Scientist: The target is a helix-turn-helix protein from Pedobacter, possibly a single domain of it; this fold commonly binds DNA.
Target sequence: MQKKNNQIGKTVSANIRKVREKKNFTQDYLAAKLAISQNAYSKIELGYSKITINRLIEIAIILEVEVRTLLNQGGSK
The starting binder is an antibody Fv, each chain numbered sequentially.
Starting heavy and light chains: VH: EVQLVQSGAEVKKPGESLKISCKGSGYNLTKDLIGWVRQMPGKGLEWMGVINPQFLNIRYSPSFQGQVTISADKSISTAYLQWSSLKASDTAMYYCAREEFYKGGKSFDEVLEVWGKGTTVTVSS VL: QSVLTQPPSASGTPGQRVTISCSGSSSNIGGQDIYWYQQLPGTAPKLFIYRNNKKHSGVPDRFSGSKSGTSASLAISGLRSEDEADYYCAAWDSDDTEWVFGTGTKVTVL

The two are predicted to dock like this:
């Protein structure tokens, strides 16, 4: 259970990082918009922090993508 | 034209509560953060904290954590700074400022360009 | 709270050049842009210099900014009586995710 949840969360975290880099946003920008530290944001992208549904929606809004873009595993597009 | 309109001057006694406001005019809340800055009489500027009015996420300076409450009401484009029990040392000018992010830019283009005129808070017996 | 260090005062006669230093760290000035604000007595701060060396709209050409390493400088060439004000540097701090202001410099025109 926990190992499967870690893998799903790491997939979402990797998608967040990929989209952020493609759109040329910095981690500092995301951290500032979320009102958290850059270190706290970095842990989200590394998969070391749980991502709530609200946080995922916030990140999608900041990145100007739909939430499904951050959830996609390459099979649902 | 973007403006931040702050509530009027306050004269209070120690122990009283207070909530001051900062209302955006001509302002789109979805793009920027609202910060609060204290200036004690004859002293410099101190950043107190910030709110993202879109998400209601709040970050406080460590010096002000637990001393004040920052909040917002997105429906009326207004941010607030609140004390539950004022102290004489809270006597100061309080500014709100828009923390603007450059569109297409990143953290390097943040700027505090738009400031309210300030709210004077006087706390004395 | 982190703070950027400025001299408390600077002075000059009309026409002289005055410079104001601003000292910080790698997490603010060293890695982020610096901003300068003028505050006239009884008024809100006004943005004068943004992104290290760019003049905000309406700022006289005699104001200039520079940055090197973890330090920055504001220069006023050809000092005028209307330049008498408090000046603050400011930068975003990436480690603390907050704005950090300088201690402020009172410029006096003699």
Where does the antibody sit?

Colleague: On a patch built from the target's helix residues Lys23, Asp28, Tyr29, Ala32 to Leu34, Glu58, Ile61 and Ile62, plus loop residues Asn24 to Thr26 and Ala35 to Ser37. Heavy-chain CDR-H2 covers Lys33 to Ala35 and the target's Glu58, Ile61 and Ile62. CDR-H3 lies over the target's Asn24 to Lys33, and light-chain CDR-L3 reaches its Ile36 and Ser37. All of this, poses and binding effects alike, is computed, not measured.

Scientist: Take three CDR-H3 mutations together: heavy-chain Y102K, S107K and L112M. Which direction does binding move?

Colleague: Upward, by prediction, so this design becomes the current lead. Heavy-chain Ser107 only grazes the target's Thr26 and Tyr29, while Lys107 packs against Thr26. Positions 102 and 112 make no steady contact before or after. Nearby, the heavy-chain Lys106 side chain gains a hydrogen bond to the target's Lys23 backbone, and its own backbone pairs with Thr26. The longer Lys107 probably reaches the target better than serine, but the three mutations can't be separated.

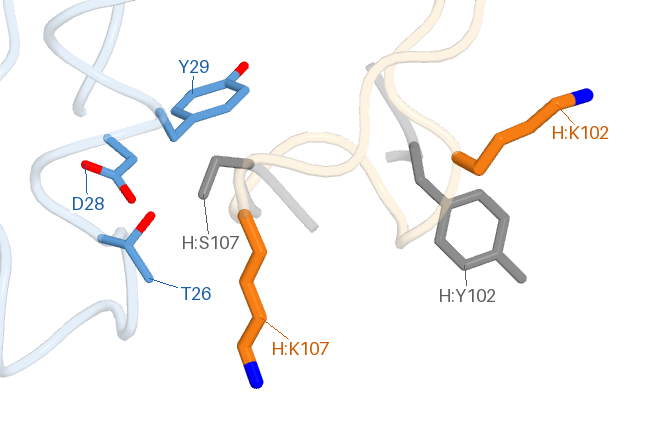
Heavy-chain S107K and Y102K near the target's Thr26, Asp28 and Tyr29, with old side chains gray, new ones orange and target residues blue. The close-ups each come from a single predicted structure, whose polar contacts are dashed; the discussion ignores those that don't recur across predictions.

Scientist: Next is CDR-H2. Describe how the heavy-chain R59L variant binds compared with the current lead.

Colleague: It is predicted to bind more weakly, and the lead stays. Both arginine and leucine pack on the target's Ala35. The visible losses are at heavy-chain Lys106, which gives up its hydrogen bonds to the target's Lys23 and Thr26 and its packing on Phe25. Leucine lacks arginine's charge and polarity, which may matter here, though the contacts don't show how that would disturb Lys106.

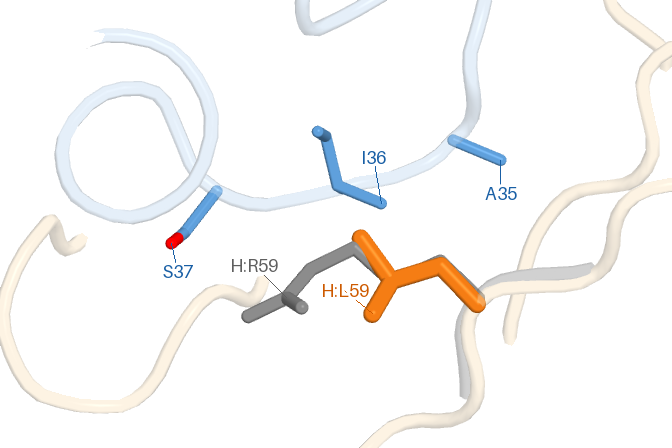
Heavy-chain R59L beside the target's Ala35, Ile36 and Ser37.

Scientist: How's binding affected by heavy-chain I58P and R59K with light-chain T97V?

Colleague: Negatively, and by a large predicted margin, so the lead is unchanged. In the lead, heavy-chain Ile58 lightly touches the target's Ala35, Arg59 packs on that same residue, and light-chain Thr97 packs on Ser37. The variant's pose is too uncertain to say what replaces them. Proline's rigidity may upset CDR-H2, but no single mutation can be blamed.

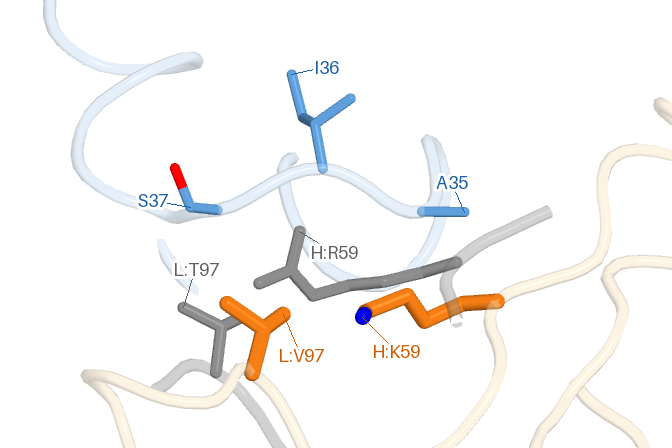
Light-chain T97V and heavy-chain R59K near the target's Ala35, Ile36 and Ser37.

Scientist: Which direction does binding move with heavy-chain L33M in CDR-H1 plus N57W in CDR-H2?

Colleague: Sharply downward in the predictions; this design is dropped. Heavy-chain Leu33 brushes the target's Ala32. Asn57 does more: its side chain hydrogen-bonds to the Leu34 backbone and to Glu58, and packs on Leu34. The new contacts can't be read reliably. Tryptophan is far bulkier than asparagine and lacks its amide, a likely problem at 57, although L33M came along with it.

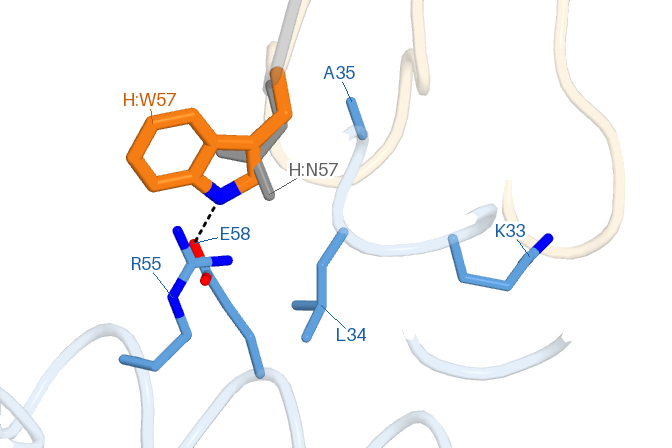
Heavy-chain N57W near the target's Lys33, Leu34, Ala35, Arg55 and Glu58.

Scientist: Describe how the variant with heavy-chain N52S in CDR-H2 and F108W in CDR-H3 binds compared with the current lead.

Colleague: Far more weakly, as modelled, and the lead holds. The heavy-chain Asn52 side chain hydrogen-bonds to the target's Lys33 backbone, and Phe108 packs on Asp28 and Ala32. No trustworthy pose shows what the replacements do. Serine is shorter and may fall short of Lys33, while tryptophan may be too large; the pair leaves that open.

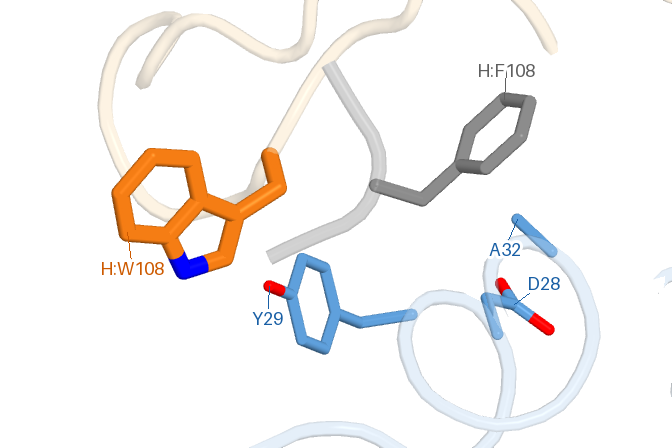
Heavy-chain F108W, laid onto the earlier design's pose, near the target's Asp28, Tyr29 and Ala32.

Scientist: How's binding affected by heavy-chain G105S in CDR-H3?

Colleague: It isn't, really: the prediction is about level, and the lead is kept. The heavy-chain Gly105 backbone hydrogen-bonds to the target's Tyr29, whereas Ser105 makes only light contact there. Serine is small, so the loop can probably accommodate it.

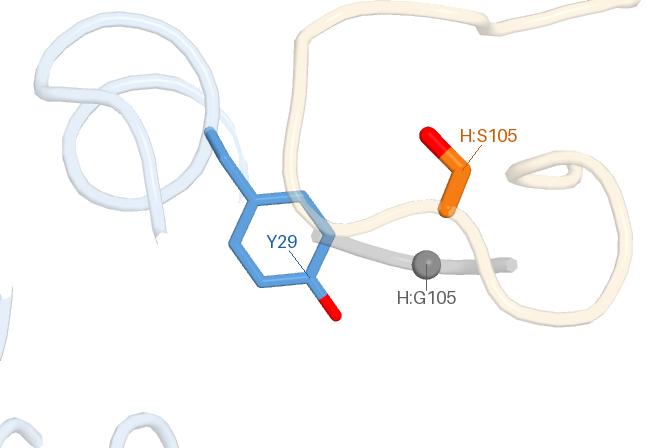
Heavy-chain G105S beside the target's Tyr29.

Scientist: Which direction does binding move with two CDR-H2 mutations, heavy-chain F55M and N57P?

Colleague: Downward, with a large predicted loss, so nothing carries forward. Heavy-chain Phe55 packs on the target's Glu58, Ile61 and Ile62, and Asn57 makes the side-chain hydrogen bonds to Leu34 and Glu58 already described. The variant's own contacts can't be resolved. Proline has no amide side chain to replace those bonds, which plausibly hurts, but the share due to F55M is unknown.

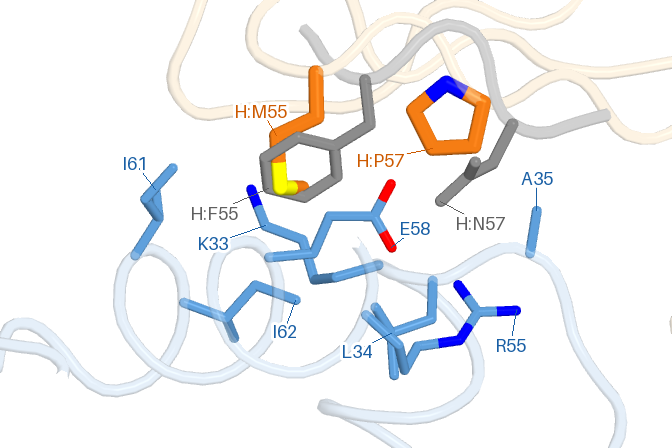
Heavy-chain F55M and N57P near the target's Lys33, Leu34, Ala35, Arg55, Glu58, Ile61 and Ile62.

Scientist: Back in CDR-H3, describe how the heavy-chain K103N variant binds compared with the current lead.

Colleague: More tightly, by prediction, and it takes over as the current lead. Neither Lys103 nor Asn103 steadily contacts the target. Around them, the backbone pairing with the target's Thr26 passes from heavy-chain Lys106 to Gly105, while Lys107 loses its packing on Thr26 and Phe108 its packing on Ala32. Shedding a positive charge near a lysine-rich target might help, but the contacts alone don't explain the gain.

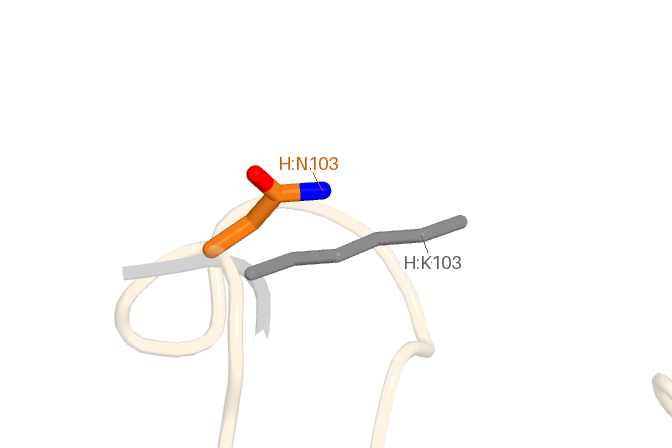
Heavy-chain K103N, with no target residue close enough to be drawn.

Scientist: How's binding affected by heavy-chain F101Y, G105N and F108W, all in CDR-H3?

Colleague: Negatively, and the predicted drop is large; the lead remains. Heavy-chain Phe101 packs on the target's Tyr29, Ala32 and Lys33, but Tyr101 keeps only Tyr29. Asn105 loses the backbone bond to Thr26, and heavy-chain Lys106 no longer packs on Asn24. Trp108 actually adds Tyr29 and Ala32 to Phe108's contact with Asp28. Tyrosine's added polarity may suit the spot at 101 poorly, though three mutations share the result.

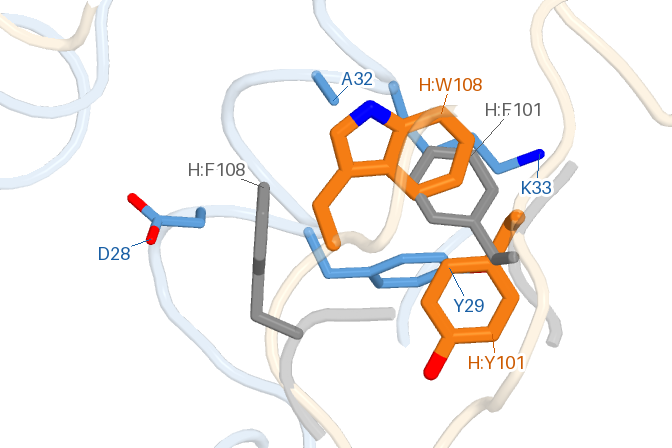
Heavy-chain F108W and F101Y near the target's Asp28, Tyr29, Ala32 and Lys33.

Scientist: Which direction does binding move with heavy-chain F101V alone?

Colleague: Downward, according to the prediction, so the lead stands. Val101 still packs on the target's Tyr29 and Lys33 but loses Ala32. The Gly105 bond to Thr26 and the Lys106 packing on Asn24 go too. New contacts appear, with heavy-chain Arg59 on the target's Ser37 and Asn103 on Lys23 and Phe25, yet they don't compensate. Valine is smaller than phenylalanine and not aromatic, so it probably fills this spot less well.

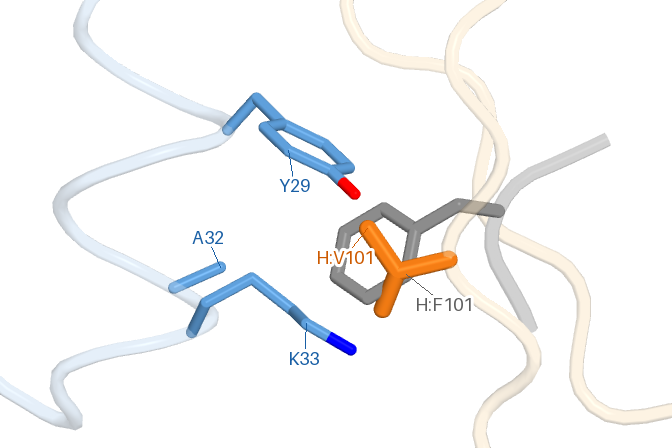
Heavy-chain F101V near the target's Tyr29, Ala32 and Lys33.

Scientist: Describe how the variant with heavy-chain F101L and G105D binds compared with the current lead.

Colleague: It is expected to bind more weakly, and it isn't adopted. Leu101 keeps all three of Phe101's partners, the target's Tyr29, Ala32 and Lys33. Asp105 loses Gly105's backbone bond to Thr26, and Lys106 again leaves Asn24. Heavy-chain Asn103 gains side-chain hydrogen bonds to the backbones of the target's Asn24 and Thr26, without rescuing the design. Aspartate's bulk and charge may disturb the loop, but F101L could contribute as well.

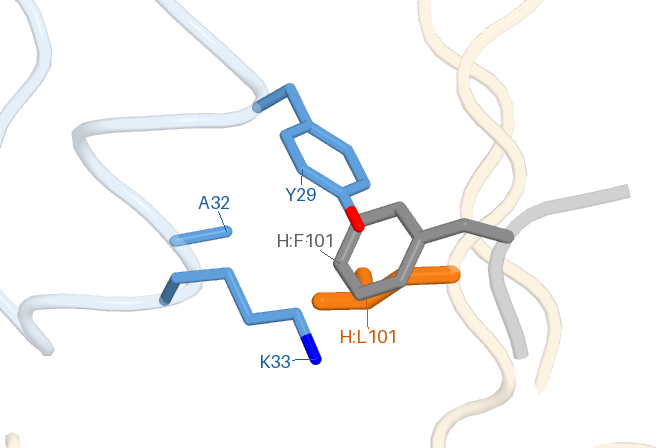
Heavy-chain F101L near the target's Tyr29, Ala32 and Lys33.

Scientist: How's binding affected by heavy-chain N52Q in CDR-H2 together with G104L in CDR-H3?

Colleague: Negatively, with a large predicted loss, and the lead is untouched. The heavy-chain Asn52 side chain holds the target's Lys33 backbone, and Gly104 lightly touches Phe25 and Tyr29. The model gives no dependable view of the new contacts. Glutamine keeps the amide but is longer, and leucine is much larger than glycine; either size change could be the trouble.

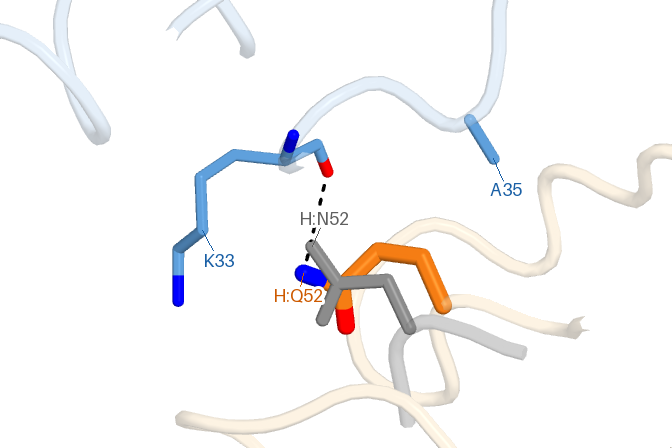
Heavy-chain N52Q near the target's Lys33 and Ala35.

Scientist: Which direction does binding move with heavy-chain N52W and R59Y plus light-chain Q32Y in CDR-L1?

Colleague: Steeply downward, as predicted, so the lead doesn't change. At risk are the heavy-chain Asn52 bond to the target's Lys33 backbone and Arg59's packing on Ala35; light-chain Gln32 has no steady contact to lose. The resulting pose is too doubtful to interpret. Tryptophan is a bulky swap for an asparagine that hydrogen-bonds, a likely but unisolated cause.

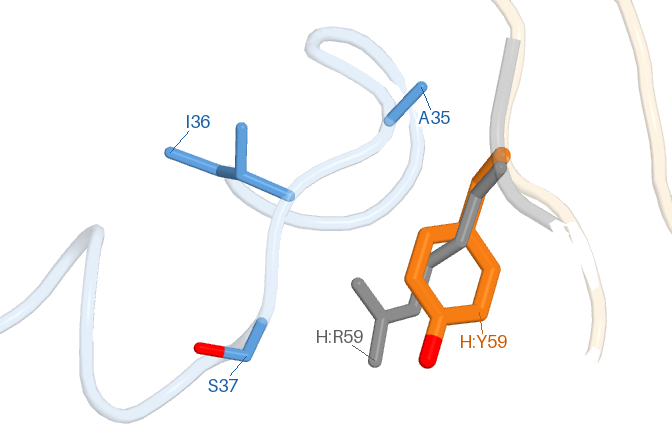
Heavy-chain R59Y, laid onto the earlier design's pose, near the target's Ala35, Ile36 and Ser37.

Scientist: Describe how the variant with heavy-chain L33V, Q54G and F108Y, one mutation in each heavy-chain CDR, binds compared with the current lead.

Colleague: Much more weakly in the predictions, and the lead survives. Heavy-chain Leu33 packs on the target's Ala32 and Lys33, while Val33 only skims them. Gln54's light touch on Ile61 disappears with glycine. Tyr108 keeps Asp28 and adds Ala32. The smaller valine probably covers less of the target, but that may not account for so large a drop.

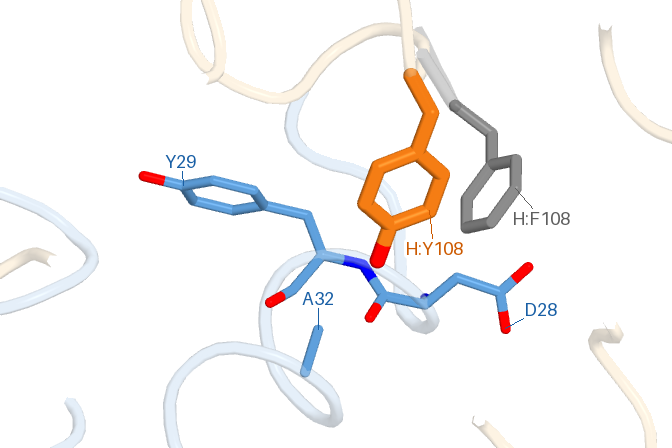
Heavy-chain F108Y near the target's Asp28, Tyr29 and Ala32.

Scientist: How's binding affected by heavy-chain I58E in CDR-H2?

Colleague: Hardly at all, by prediction, and the lead is retained. Isoleucine and glutamate both graze the target's Ala35. Heavy-chain Arg59 gains packing on Ser37, while Asn57 loses its packing on Leu34. Position 58 is probably too marginal for its change in charge to matter much.

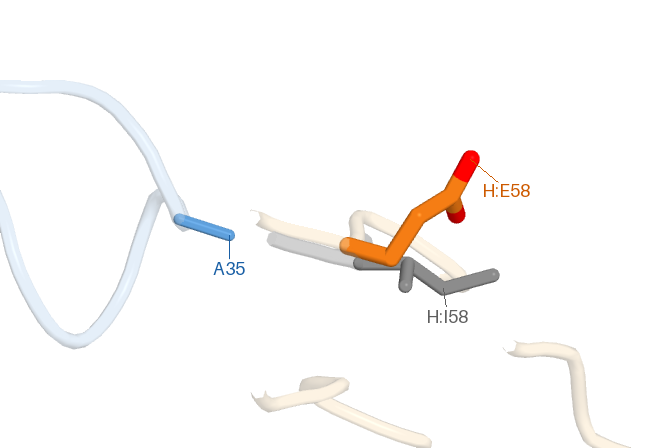
Heavy-chain I58E beside the target's Ala35.

Scientist: Which direction does binding move with heavy-chain G105A in CDR-H3?

Colleague: Downward, in the prediction, so it is set aside. Ala105 packs on the target's Tyr29 but loses Gly105's backbone bond to Thr26. Heavy-chain Lys106 picks up a backbone bond to Thr26, Lys107 packs there too, and Phe108 regains Ala32. More contacts, then, but weaker predicted binding. Even a methyl group may shift this loop unfavorably, although serine was tolerated in the earlier lead, which still had Lys103.

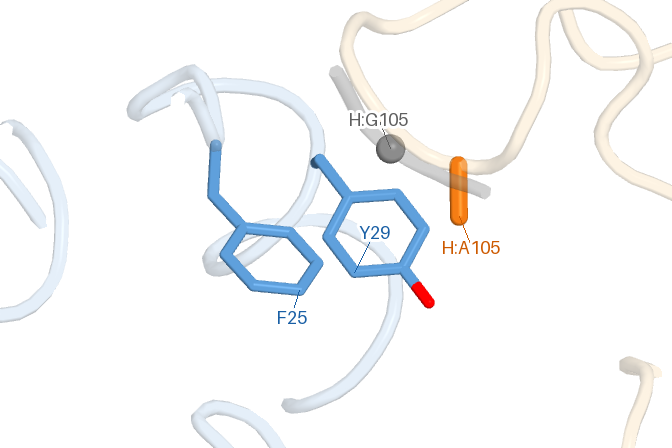
Heavy-chain G105A near the target's Phe25 and Tyr29.

Scientist: Describe how the variant with light-chain W92H and T97S, both in CDR-L3, binds compared with the current lead.

Colleague: More tightly, by prediction, and it becomes the current lead. Light-chain position 92 has no steady contact before or after, and Ser97 gives up Thr97's packing on the target's Ser37. Heavy-chain Arg59 now packs on Ser37 instead. The smaller light-chain residues may make room for it, but the two mutations aren't separated.

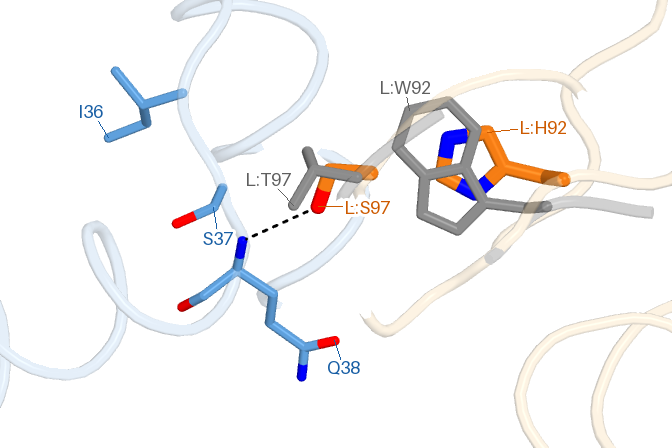
Light-chain T97S and W92H near the target's Ile36, Ser37 and Gln38.

Scientist: Which design is best overall?

Colleague: That one. It combines heavy-chain Y102K, K103N, S107K and L112M with light-chain W92H and T97S, and its predicted binding is far better than the starting antibody's. Its modelled interface earns only moderate confidence.
Final heavy and light chains: VH: EVQLVQSGAEVKKPGESLKISCKGSGYNLTKDLIGWVRQMPGKGLEWMGVINPQFLNIRYSPSFQGQVTISADKSISTAYLQWSSLKASDTAMYYCAREEFKNGGKKFDEVMEVWGKGTTVTVSS VL: QSVLTQPPSASGTPGQRVTISCSGSSSNIGGQDIYWYQQLPGTAPKLFIYRNNKKHSGVPDRFSGSKSGTSASLAISGLRSEDEADYYCAAHDSDDSEWVFGTGTKVTVL

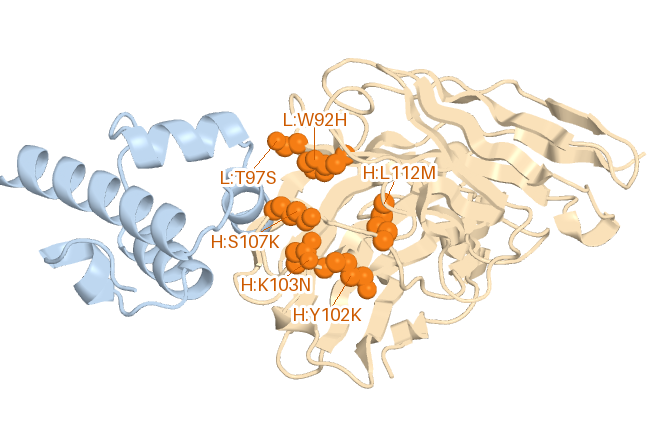
The whole final complex, with the target pale blue, the binder pale orange and the side chains that differ from the start shown as orange spheres.

Scientist: What does this target want from a binder?

Colleague: The predictions favor keeping a heavy-chain core. Position 101 wants a large aromatic, phenylalanine: valine alone weakens predicted binding, and leucine and tyrosine appear only in losing combinations. Position 59 favors arginine along the target's Ala35 to Ser37; leucine alone is worse, and lysine and tyrosine fail in company.

Asparagine suits positions 52 and 57, where its side chain hydrogen-bonds to the backbones of the target's Lys33 and Leu34. Every replacement tried there loses heavily, though always alongside other mutations. The same doubt covers Leu33, Phe55 against the target's Ile61 and Ile62, and Phe108 near Asp28, but keeping those hydrophobic side chains is the safer choice.

Position 105 favors glycine. Serine is neutral in one context and alanine harmful in another, so avoid bulk there. Position 58 tolerates glutamate. The predicted gains come from CDR-H3 positions around that core and from CDR-L3, often at residues with no steady contact of their own. So the predictions favor preserving the core, exploring its edges, and not judging a design by its number of contacts.